Designing an antibody against the chi subunit of DNA polymerase III

The starting design is an antibody Fv, a heavy and a light variable domain, modelled against DNA polymerase III subunit chi from Gammaproteobacteria.

Target: MAQTTFYHLDNNDERATTVIDKACQLAGELYQQGQRVFIATMDAKTSEAIDELMWQQPPAKFIPHNLQGEGPHYGAPIEIGHQPPQGRRHVLINLCHPLPPFAVNFSQIIDFIPSESEQKQQARERFHQCRVLNLAPQLHQD

Starting design: VH: EVQLVESGGGLVQPGGSLRLSCAASGFDARRSISHWVRQAPGKGLEWVASIILSSGTTYYADSVKGRFTISADTSKNTAYLQMNSLRAEDTAVYYCARFDRRTYRTYWGQGTLVTVSS VL: DIQMTQSPSSLSASVGDRVTITCRASQSIYINLAWYQQKPGKAPKLLIYSADYLESGVPSRFSGSRSGTDFTLTISSLQPEDFATYYCQQYLPNTLTFGQGTKVEIK

Backbone model:
């Protein structure tokens, strides 16, 4: 049974900034829980930016990751890409709009609700699509 | 095929300096991380320094901080280790190593000997 | 800093024995663990990377495994050429850390 969680992104906190920063934070938490994660992006530039951000982390905060098509024999726990994933992973962190068709193949889905009005409306559309697809969407409660 | 070739080792007096080079081929320099690792006679392997070639970010073992500087020239696919204020305990075979972000593994050179002696 | 605790520091074994060497990482390093063999006067030779992936040309009697932060090198049937010192090495994060080594000696 899939579970989908939408995280509000607001600009009240100087340190809680971009969707990319939040995605990396959540990926790190999921890694610590022993989960394998796919971070889905819209394009190669976004994938490469996330990959580079994660490689620049200090040693104590480094999270094993690879770009789609790269990595160790079995893949790193965190994979980042803009193409449909080819391995089995339990968690999707979605940075795409519209909701990617492969989202239905994940048992846990993480999505975001930005504060900008157009992006917020897009997130509402994805939330609705998750309901239509029986992905059990809910809002994250702090 | 990947290849790593160290050079610049030799005999130097305490307090002196040497610069080691590691010429690499078969790597995308910007998708790799260079390391220097040393082994003193009869001792185990000791990591010395690392540089992330895409960002220039560097890391150093405490034993060499302030004395050694790792650098790279991505256009030449070459990493360097500038060793200053050398001490007798810096005597070792120095290996360069390269982590390839694409294959997720580390490749090694054959080493270059540095001897610090009066 | 990630510390690698390798054990045993030495062991004695006979040809044909099954040998097991372990390393424990002080924090999660996923599969970013390599095993090296080193003979006196020689450079270290990579045996296994990514915890369990055998390097090209390494005999199949060598294998690696991982359970959480515990890593194991196994030699299924020790051969005369396997008497050497073995090191584990982590390559996560962007620094390297080595175990202290395990000397495998003839009994």
């Amino acid at each position: 049974m899939a579970q989908t969680t939408f995280y509000h992104l607001d600009n009240n906190d100087e340190r809680a900034t971009t969707v990319i920063d939040k995605a990396c934070q959540l990926a790190g938490e999921l890694y610590q829980q022993g989960q394998r994660v796919f971070i889905a992006t819209m394009d190669a530039k976004t994938s490469e930016a996330i990959d580079e951000l994660m490689w620049q982390q200090p040693p104590a905060k480094f999270i094993p990751h690879n770009l789609q098509g790269e990595g160790p024999h079995y893949g790193a726990p965190i994979e980042i890409g803009h193409q449909p994933p080819q391995g089995r992973r339990h968690v999707l962190i979605n940075l795409c709009h519209p909701l990617p068709p492969f989202a239905v193949n994940f048992s846990q889905i993480i999505d975001f609700i930005p504060s900008e009005s157009e992006q917020k409306q897009q997130a509402r559309e994805r939330f609705h699509q998750c309901r239509v697809l029986n992905l059990a969407p809910q809002l994250h409660q702090d | 095929e990947v290849q790593l070739v160290e050079s610049g080792g030799g005999l130097v007096q305490p307090g002196g300096s040497l610069r080691l080079s590691c010429a690499a081929s078969g790597f995308d320099a910007r998708r790799s991380i260079s390391h220097w690792v040393r082994q003193a006679p009869g001792k185990g392997l000791e990591w010395v320094a690392s540089i992330i070639l895409s960002s220039g970010t560097t890391y150093y073992a405490d034993s060499v901080k302030g004395r050694f500087t790792i650098s790279a020239d991505t256009s030449k696919n070459t990493a360097y280790l500038q060793m200053n204020s050398l001490r007798a305990e810096d005597t070792a075979v120095y290996y360069c190593a390269r982590f390839d972000r694409r294959t997720y593994r580390t490749y090694w050179g054959q080493g270059t000997l540095v001897t610090v002696s009066s | 800093d990630i510390q690698m605790t390798q054990s045993p520091s030495s062991l004695s074994a006979s040809v044909g024995d099954r040998v097991t060497i372990t390393c424990r990482a002080s924090q999660s390093i996923y599969i970013n663990l390599a095993w090296y063999q080193q003979k006196p006067g020689k450079a270290p030779k990579l045996l296994i990377y990514s915890a369990d992936y055998l390097e090209s040309g390494v005999p199949s009697r060598f294998s690696g495994s991982r359970s959480g932060t515990d890593f194991t090198l196994t030699i299924s049937s020790l051969q005369p050429e396997d008497f050497a010192t073995y090191y584990c090495q982590q390559y996560l994060p962007n620094t390297l850390t080595f175990g202290q080594g395990t000397k495998v000696e003839i009994k």

Residues are numbered sequentially along each chain, not by an antibody numbering scheme. The heavy chain sits against a target helix bearing Asp51, Glu52, Trp55 and Gln56, and its third binding loop, CDR-H3, also reaches target Glu70, Gly71 and Pro72. The light chain lies alongside, meeting target Tyr31, Arg36, Pro59, Phe62, Pro64 and the loop from Pro72 to Pro77, as well as Trp55.

All structures and binding effects here are predictions from computer models, not measurements. Each step makes one edit to the best design so far and is compared with that design.

Heavy Ile52, in CDR-H2, only grazes target Trp55. Is Ile52Leu tolerated without loss of affinity? Yes, and predicted affinity even improves. Leucine settles against both Trp55 and Gln56 of the target. It is the same size as isoleucine but branches farther from the backbone, which probably puts its bulk where it can meet the helix. The edit is carried forward.

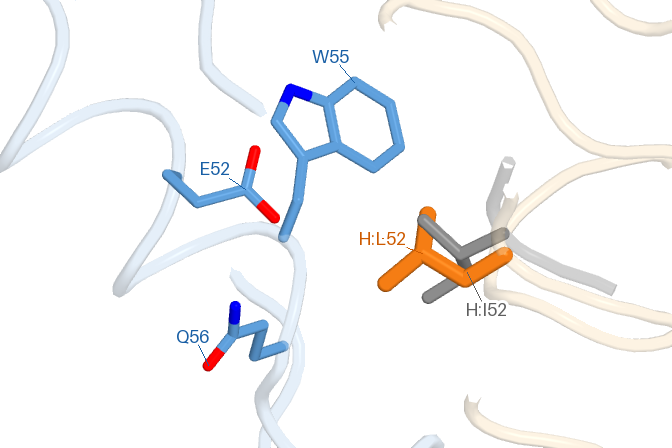
Heavy Ile52Leu beside target Glu52, Trp55 and Gln56, with the old side chain in gray, the new one in orange and the target's residues in blue. In every panel, a dashed line is a polar contact in that particular model; the text goes by what most predictions agree on, which may be fewer bonds.

Heavy Phe99, in CDR-H3, rests against target Trp55. Could Phe99Leu weaken the interaction? Unlikely; predicted binding stays similar. Leucine keeps the contact, although heavy Tyr104 loses touch with target Gly71. A smaller hydrophobic side chain seems to serve here about as well as a ring. With no gain, Phe99 stays.

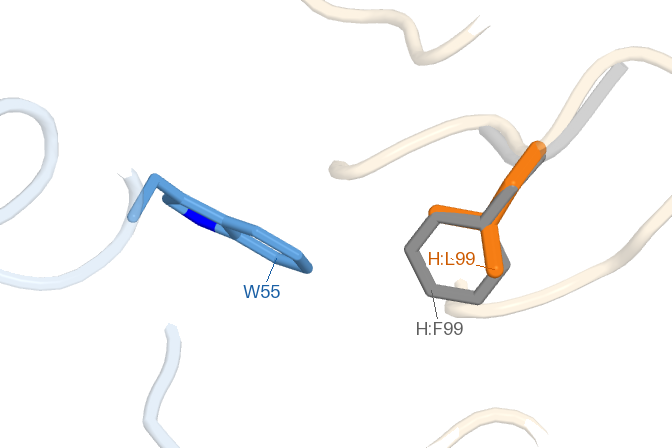
Heavy Phe99Leu beside target Trp55.

Heavy Tyr104, also in CDR-H3, lies against target Trp55, Gly71 and Pro72 and hydrogen-bonds to the backbone of His65. True or false: compared with the best design so far, Tyr104Ile changes binding very little. False; predicted binding deteriorates sharply. Isoleucine keeps the nonpolar contacts but cannot make the hydrogen bond, and heavy Ser55 and Tyr59 lose their contacts with target Gln56 and Pro59. Tyrosine's long ring and hydroxyl may together help seat the heavy chain. The edit is dropped.

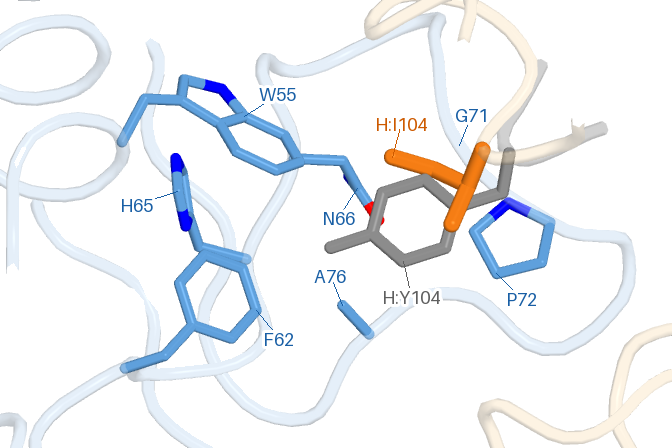
Heavy Tyr104Ile with target Trp55, His65, Gly71, Pro72 and neighboring residues.

Light Gln27, in CDR-L1, has no lasting contact with the target. Can Gln27Ile be made without losing affinity? Yes, predicted affinity is about unchanged. Isoleucine finds no steady partner either, so its hydrophobic surface presumably has nothing to bury against. Gln27 is retained.

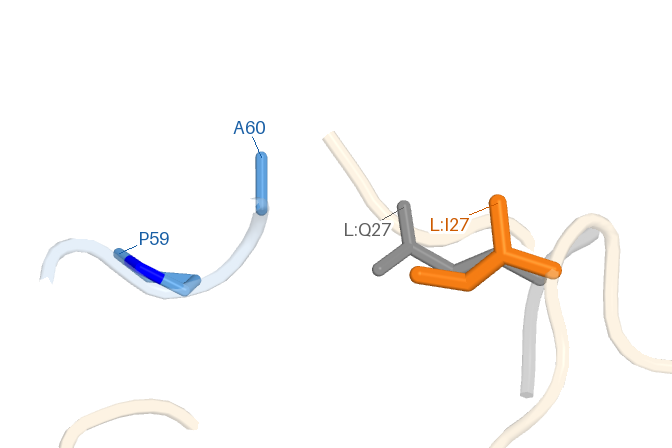
Light Gln27Ile with target Pro59 and Ala60.

Heavy Arg31, in CDR-H1, forms salt bridges with target Asp51 and Glu70. Could Arg31Leu weaken the interaction? Unlikely; binding is expected to stay much the same. Yet leucine gives up the salt bridges and makes no steady contact in their place. Charge pairs exposed to water often contribute little, since the partners must shed water to meet, and that may be the case here. The design keeps Arg31.

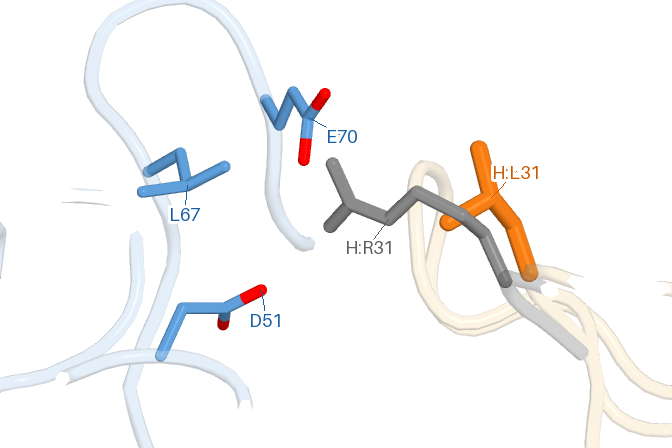
Heavy Arg31Leu with target Asp51, Leu67 and Glu70.

Light Asn32, in CDR-L1, just brushes target Pro64. True or false: Asn32Leu makes little difference to binding. False; predicted binding improves. Leucine fits against target Pro64 and Pro72, whose nonpolar rings likely suit it better than they suit an amide. CDR-L2 also gains contacts: light Ser50 hydrogen-bonds to the backbone of target His73 and touches Tyr74, while light Asp52 hydrogen-bonds to Tyr74. The edit joins heavy Leu52 in the best design so far.

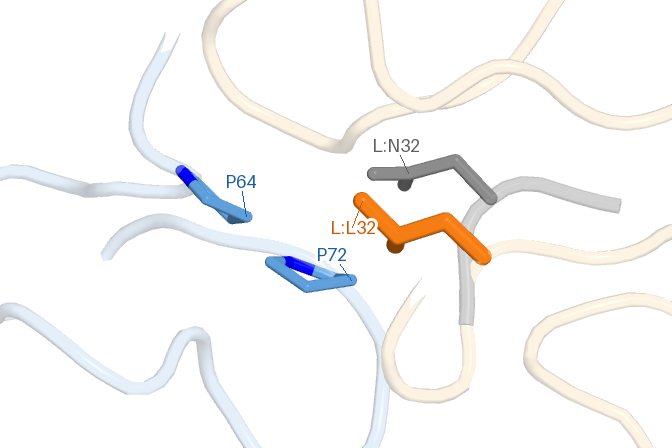
Light Asn32Leu beside target Pro64 and Pro72.

Light Leu92, in CDR-L3, nestles against target Phe62 and Pro64. Is Leu92Ile tolerated without loss of affinity? Yes, with predicted affinity holding about level. Isoleucine keeps Phe62 but loses Pro64, while light Asn94 picks up a contact with target Pro59. These shifts may offset each other. Leu92 remains.

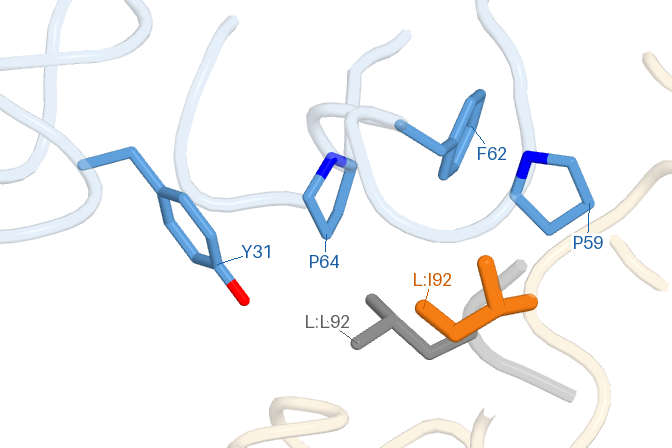
Light Leu92Ile with target Tyr31, Pro59, Phe62 and Pro64.

Next door, light Pro93 leans on target Pro59. Could Pro93Gly weaken the interaction? Probably not; modelled binding is similar. Glycine only skims target Trp55 and Phe62, and heavy Tyr104 loses its packing against target His65. Neither proline's ring contact nor its stiffness appears essential, but the edit brings no benefit and is set aside.

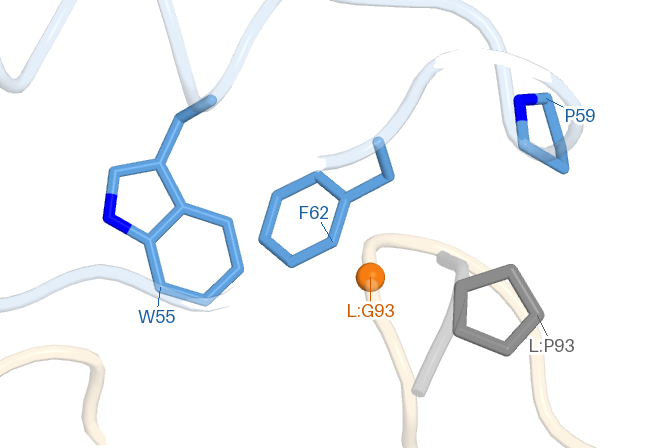
Light Pro93Gly with target Trp55, Pro59 and Phe62.

Light Tyr53, in CDR-L2, lies against target His73. True or false: Tyr53Gln changes binding very little. True, according to the prediction. Glutamine stays against His73 and adds a hydrogen bond to it, while light Ser50 loses its contacts with target His73 and Tyr74. Histidine can partner either a ring or a polar group, and the gain and losses may balance. Tyr53 stays.

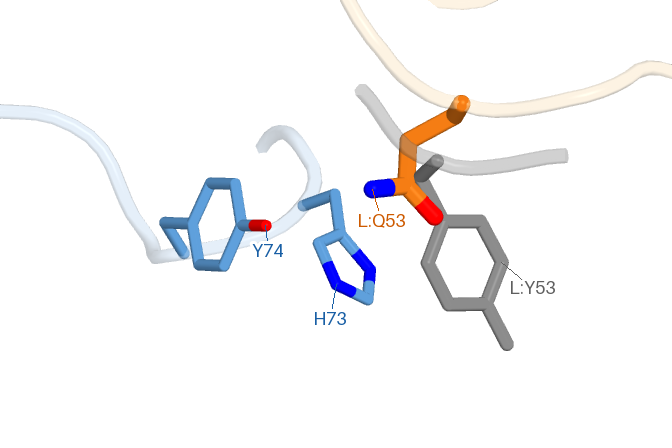
Light Tyr53Gln beside target His73 and Tyr74.

Heavy Thr103, in CDR-H3, makes only glancing contact with target Gly71 and Pro72. Is Thr103Glu tolerated without loss of affinity? No, predicted affinity falls. Glutamate touches the same residues just as lightly, but light Ile31 and Ser50 lose contact with target Tyr74, and Ser50 loses its hydrogen bond to the His73 backbone. A negative charge near target Glu70 may be unwelcome, though the local contacts do not establish the cause. The edit is discarded.

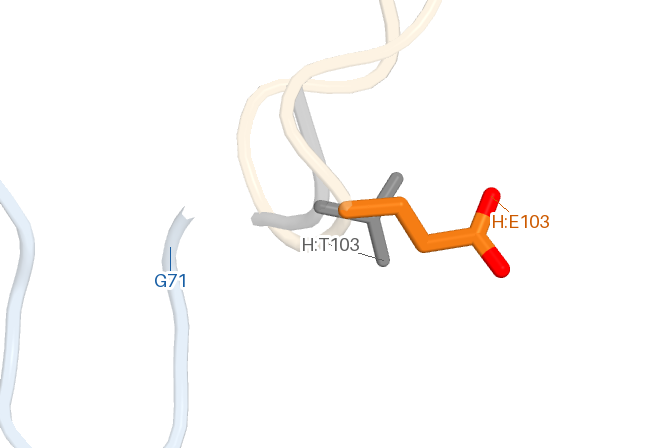
Heavy Thr103Glu near target Gly71.

Heavy Arg101, in CDR-H3, forms salt bridges with target Asp51 and Glu52 and lies along Trp55. Could Arg101Val weaken the interaction? Yes, predicted binding is far weaker. Valine still touches Trp55, but the salt bridges vanish. Heavy Ile33 and Ser55 also lose their contacts with target Trp55 and Gln56, and light Tyr30 loses its hydrogen bond to target Arg36. Arginine's charge and reach probably anchor the antibody on the helix, so it is kept.

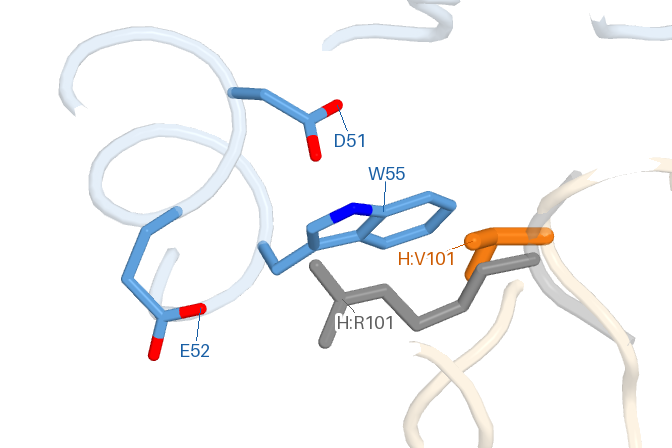
Heavy Arg101Val with target Asp51, Glu52 and Trp55.

Take heavy Arg101 again, with the same salt bridges and Trp55 contact. True or false: Arg101Tyr leaves binding almost unchanged. False; predicted binding again drops steeply. Tyrosine meets target Trp55 but cannot form salt bridges. Heavy Ile33 and Ser55 lose the same contacts as before, and light Leu32 parts from target Pro72. Since a large aromatic residue fails as a small aliphatic one does, the missing positive charge is the likeliest cause. Arg101 stays.

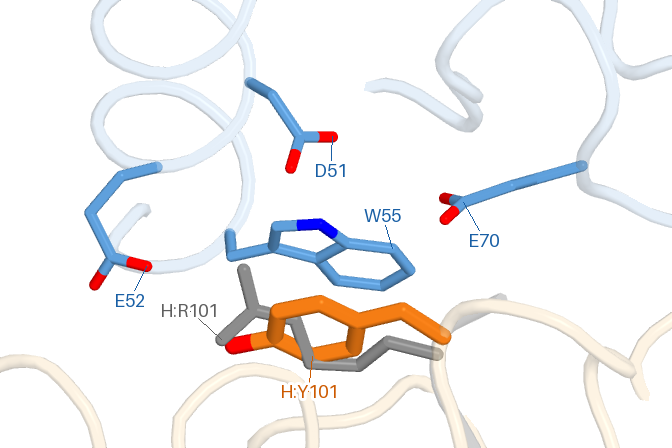
Heavy Arg101Tyr with target Asp51, Glu52, Trp55 and Glu70.

Heavy Thr57, in CDR-H2, makes no steady contact with the target. Does affinity survive Thr57Gly? Yes, it is predicted to be about the same. Glycine makes no steady contact either. Farther away, heavy Tyr104 loses its packing against target His65 and light Ser50 lets go of target His73 and Tyr74. Those Ser50 losses also accompany Thr103Glu, so they seem insufficient to explain that earlier decline. Thr57 is left in place.

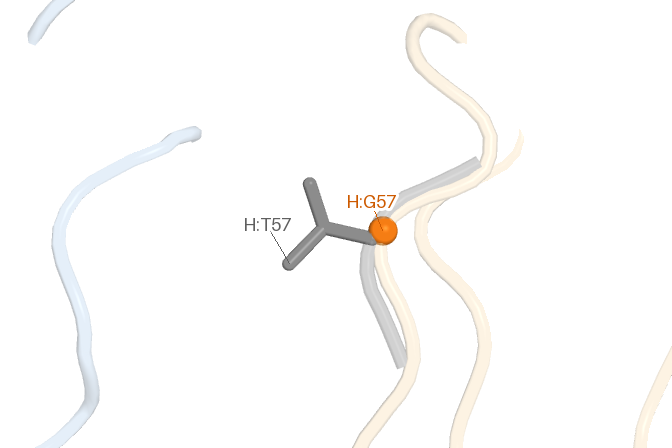
Heavy Thr57Gly, with no target residue close enough to be drawn.

Return to light Pro93 and its contact with target Pro59. Could Pro93Ser weaken the interaction? Unlikely; computed binding stays similar. Serine touches both Pro59 and Phe62 of the target, while heavy Tyr104 again loses its packing against His65. As with glycine, the position seems to manage without proline's ring. The edit is not adopted.

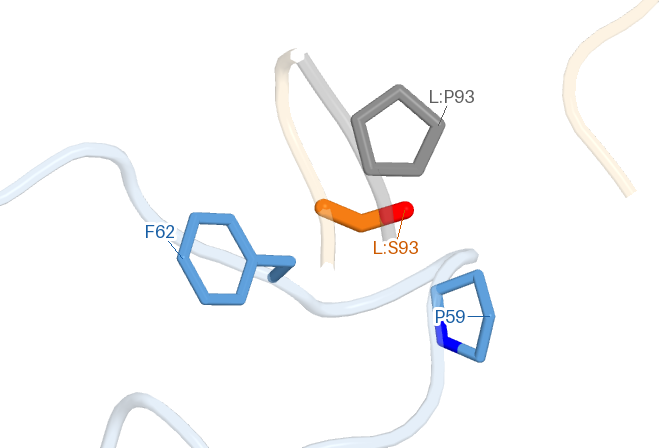
Light Pro93Ser beside target Pro59 and Phe62.

Light Pro93 therefore still rests on target Pro59. True or false: Pro93Arg changes binding very little. True, as modelled. Arginine hydrogen-bonds to the backbone of target Pro59, Ala60 and Phe62 and lies against Ala60. Heavy Tyr59 gains hydrogen bonds to the backbone of target Gln56 and Gln57, and light Asn94 settles against Trp55, but light Leu92 loses Phe62. The cost of immobilizing and dehydrating a long, charged side chain may cancel the gains. Pro93 remains.

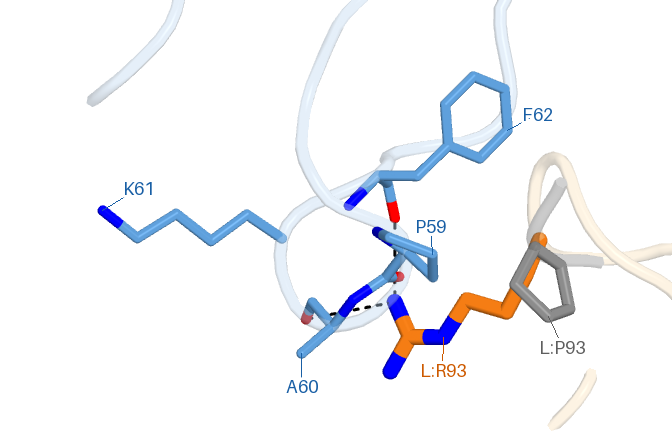
Light Pro93Arg with target Pro59, Ala60, Lys61 and Phe62.

Light Asn94, in CDR-L3, hydrogen-bonds to the backbone of target Trp55. Is Asn94Ser tolerated without loss of affinity? Yes, expected affinity is essentially unchanged. The shorter serine loses that bond and merely grazes target Pro59, and heavy Tyr104 loses its packing against target His65. The bond apparently adds little, perhaps because water can replace it. Asn94 is retained.

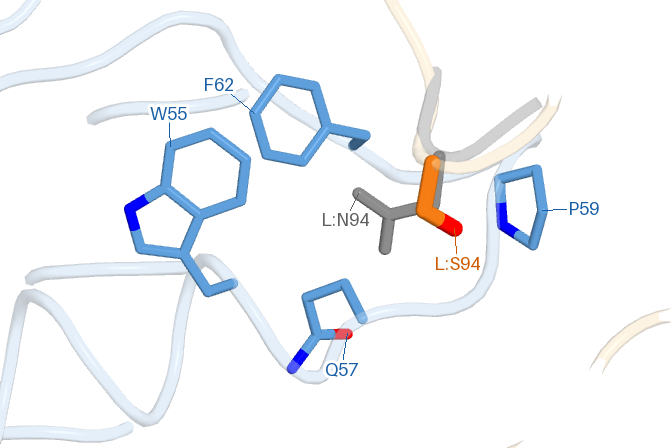
Light Asn94Ser with target Trp55, Gln57, Pro59 and Phe62.

Heavy Tyr59, in CDR-H2, sits against target Pro59. Could Tyr59Leu weaken the interaction? Unlikely; predicted binding stays similar. Leucine preserves the proline contact, although light Asn94 loses its hydrogen bond to the target Trp55 backbone. Nonpolar surface seems sufficient here, with no need for a ring or hydroxyl. Tyr59 stays.

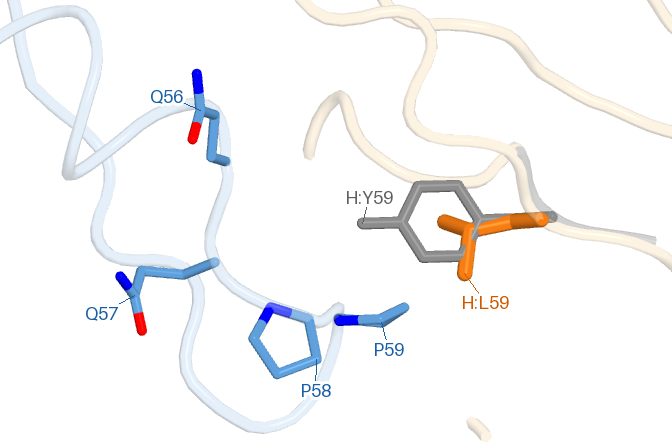
Heavy Tyr59Leu with target Gln56, Gln57, Pro58 and Pro59.

The best design overall carries heavy Ile52Leu and light Asn32Leu. It is predicted to bind far better than the starting design, and its interface is modelled with confidence.

Final design: VH: EVQLVESGGGLVQPGGSLRLSCAASGFDARRSISHWVRQAPGKGLEWVASILLSSGTTYYADSVKGRFTISADTSKNTAYLQMNSLRAEDTAVYYCARFDRRTYRTYWGQGTLVTVSS VL: DIQMTQSPSSLSASVGDRVTITCRASQSIYILLAWYQQKPGKAPKLLIYSADYLESGVPSRFSGSRSGTDFTLTISSLQPEDFATYYCQQYLPNTLTFGQGTKVEIK

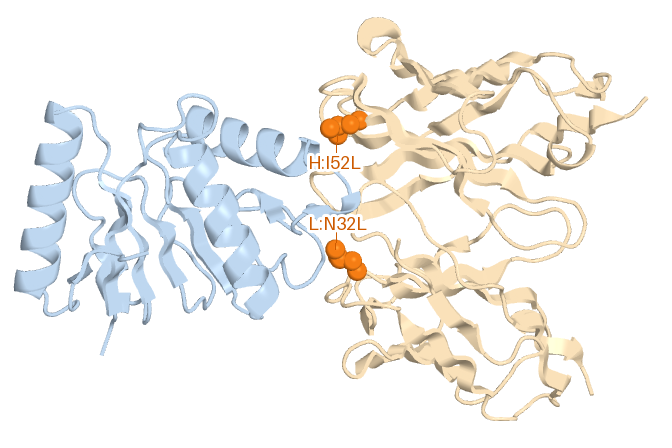
The whole final complex, with the target in pale blue, the binder in pale orange and the side chains that differ from the start as orange spheres.

The predictions favor a binder anchored by CDR-H3. Heavy position 101 calls for arginine, which pairs with target Asp51 and Glu52 while lying along Trp55. Heavy position 104 calls for tyrosine, which spans target Trp55 and the Gly71–Pro72 loop and hydrogen-bonds to the His65 backbone. Around these anchors, the favored change turns a glancing contact into a snug nonpolar one: leucine at heavy 52 against target Trp55 and Gln56, and leucine at light 32 against target Pro64 and Pro72.

Other positions look more forgiving. Heavy 59, heavy 99 and light 92 accept the alternative hydrophobic residues tried, while heavy 31, heavy 57 and light 27, 53, 93 and 94 tolerate changes of character without predicted gain. Contacts such as those of heavy Arg102 and light Tyr30 persist, but their worth is untested.

The predictions argue against trading heavy Arg101 for an uncharged residue, replacing heavy Tyr104 with a shorter aliphatic one, or putting glutamate at heavy 103. They also give little reward for hydrophobic side chains that reach nothing, or for extra hydrogen bonds around light 53 and 93.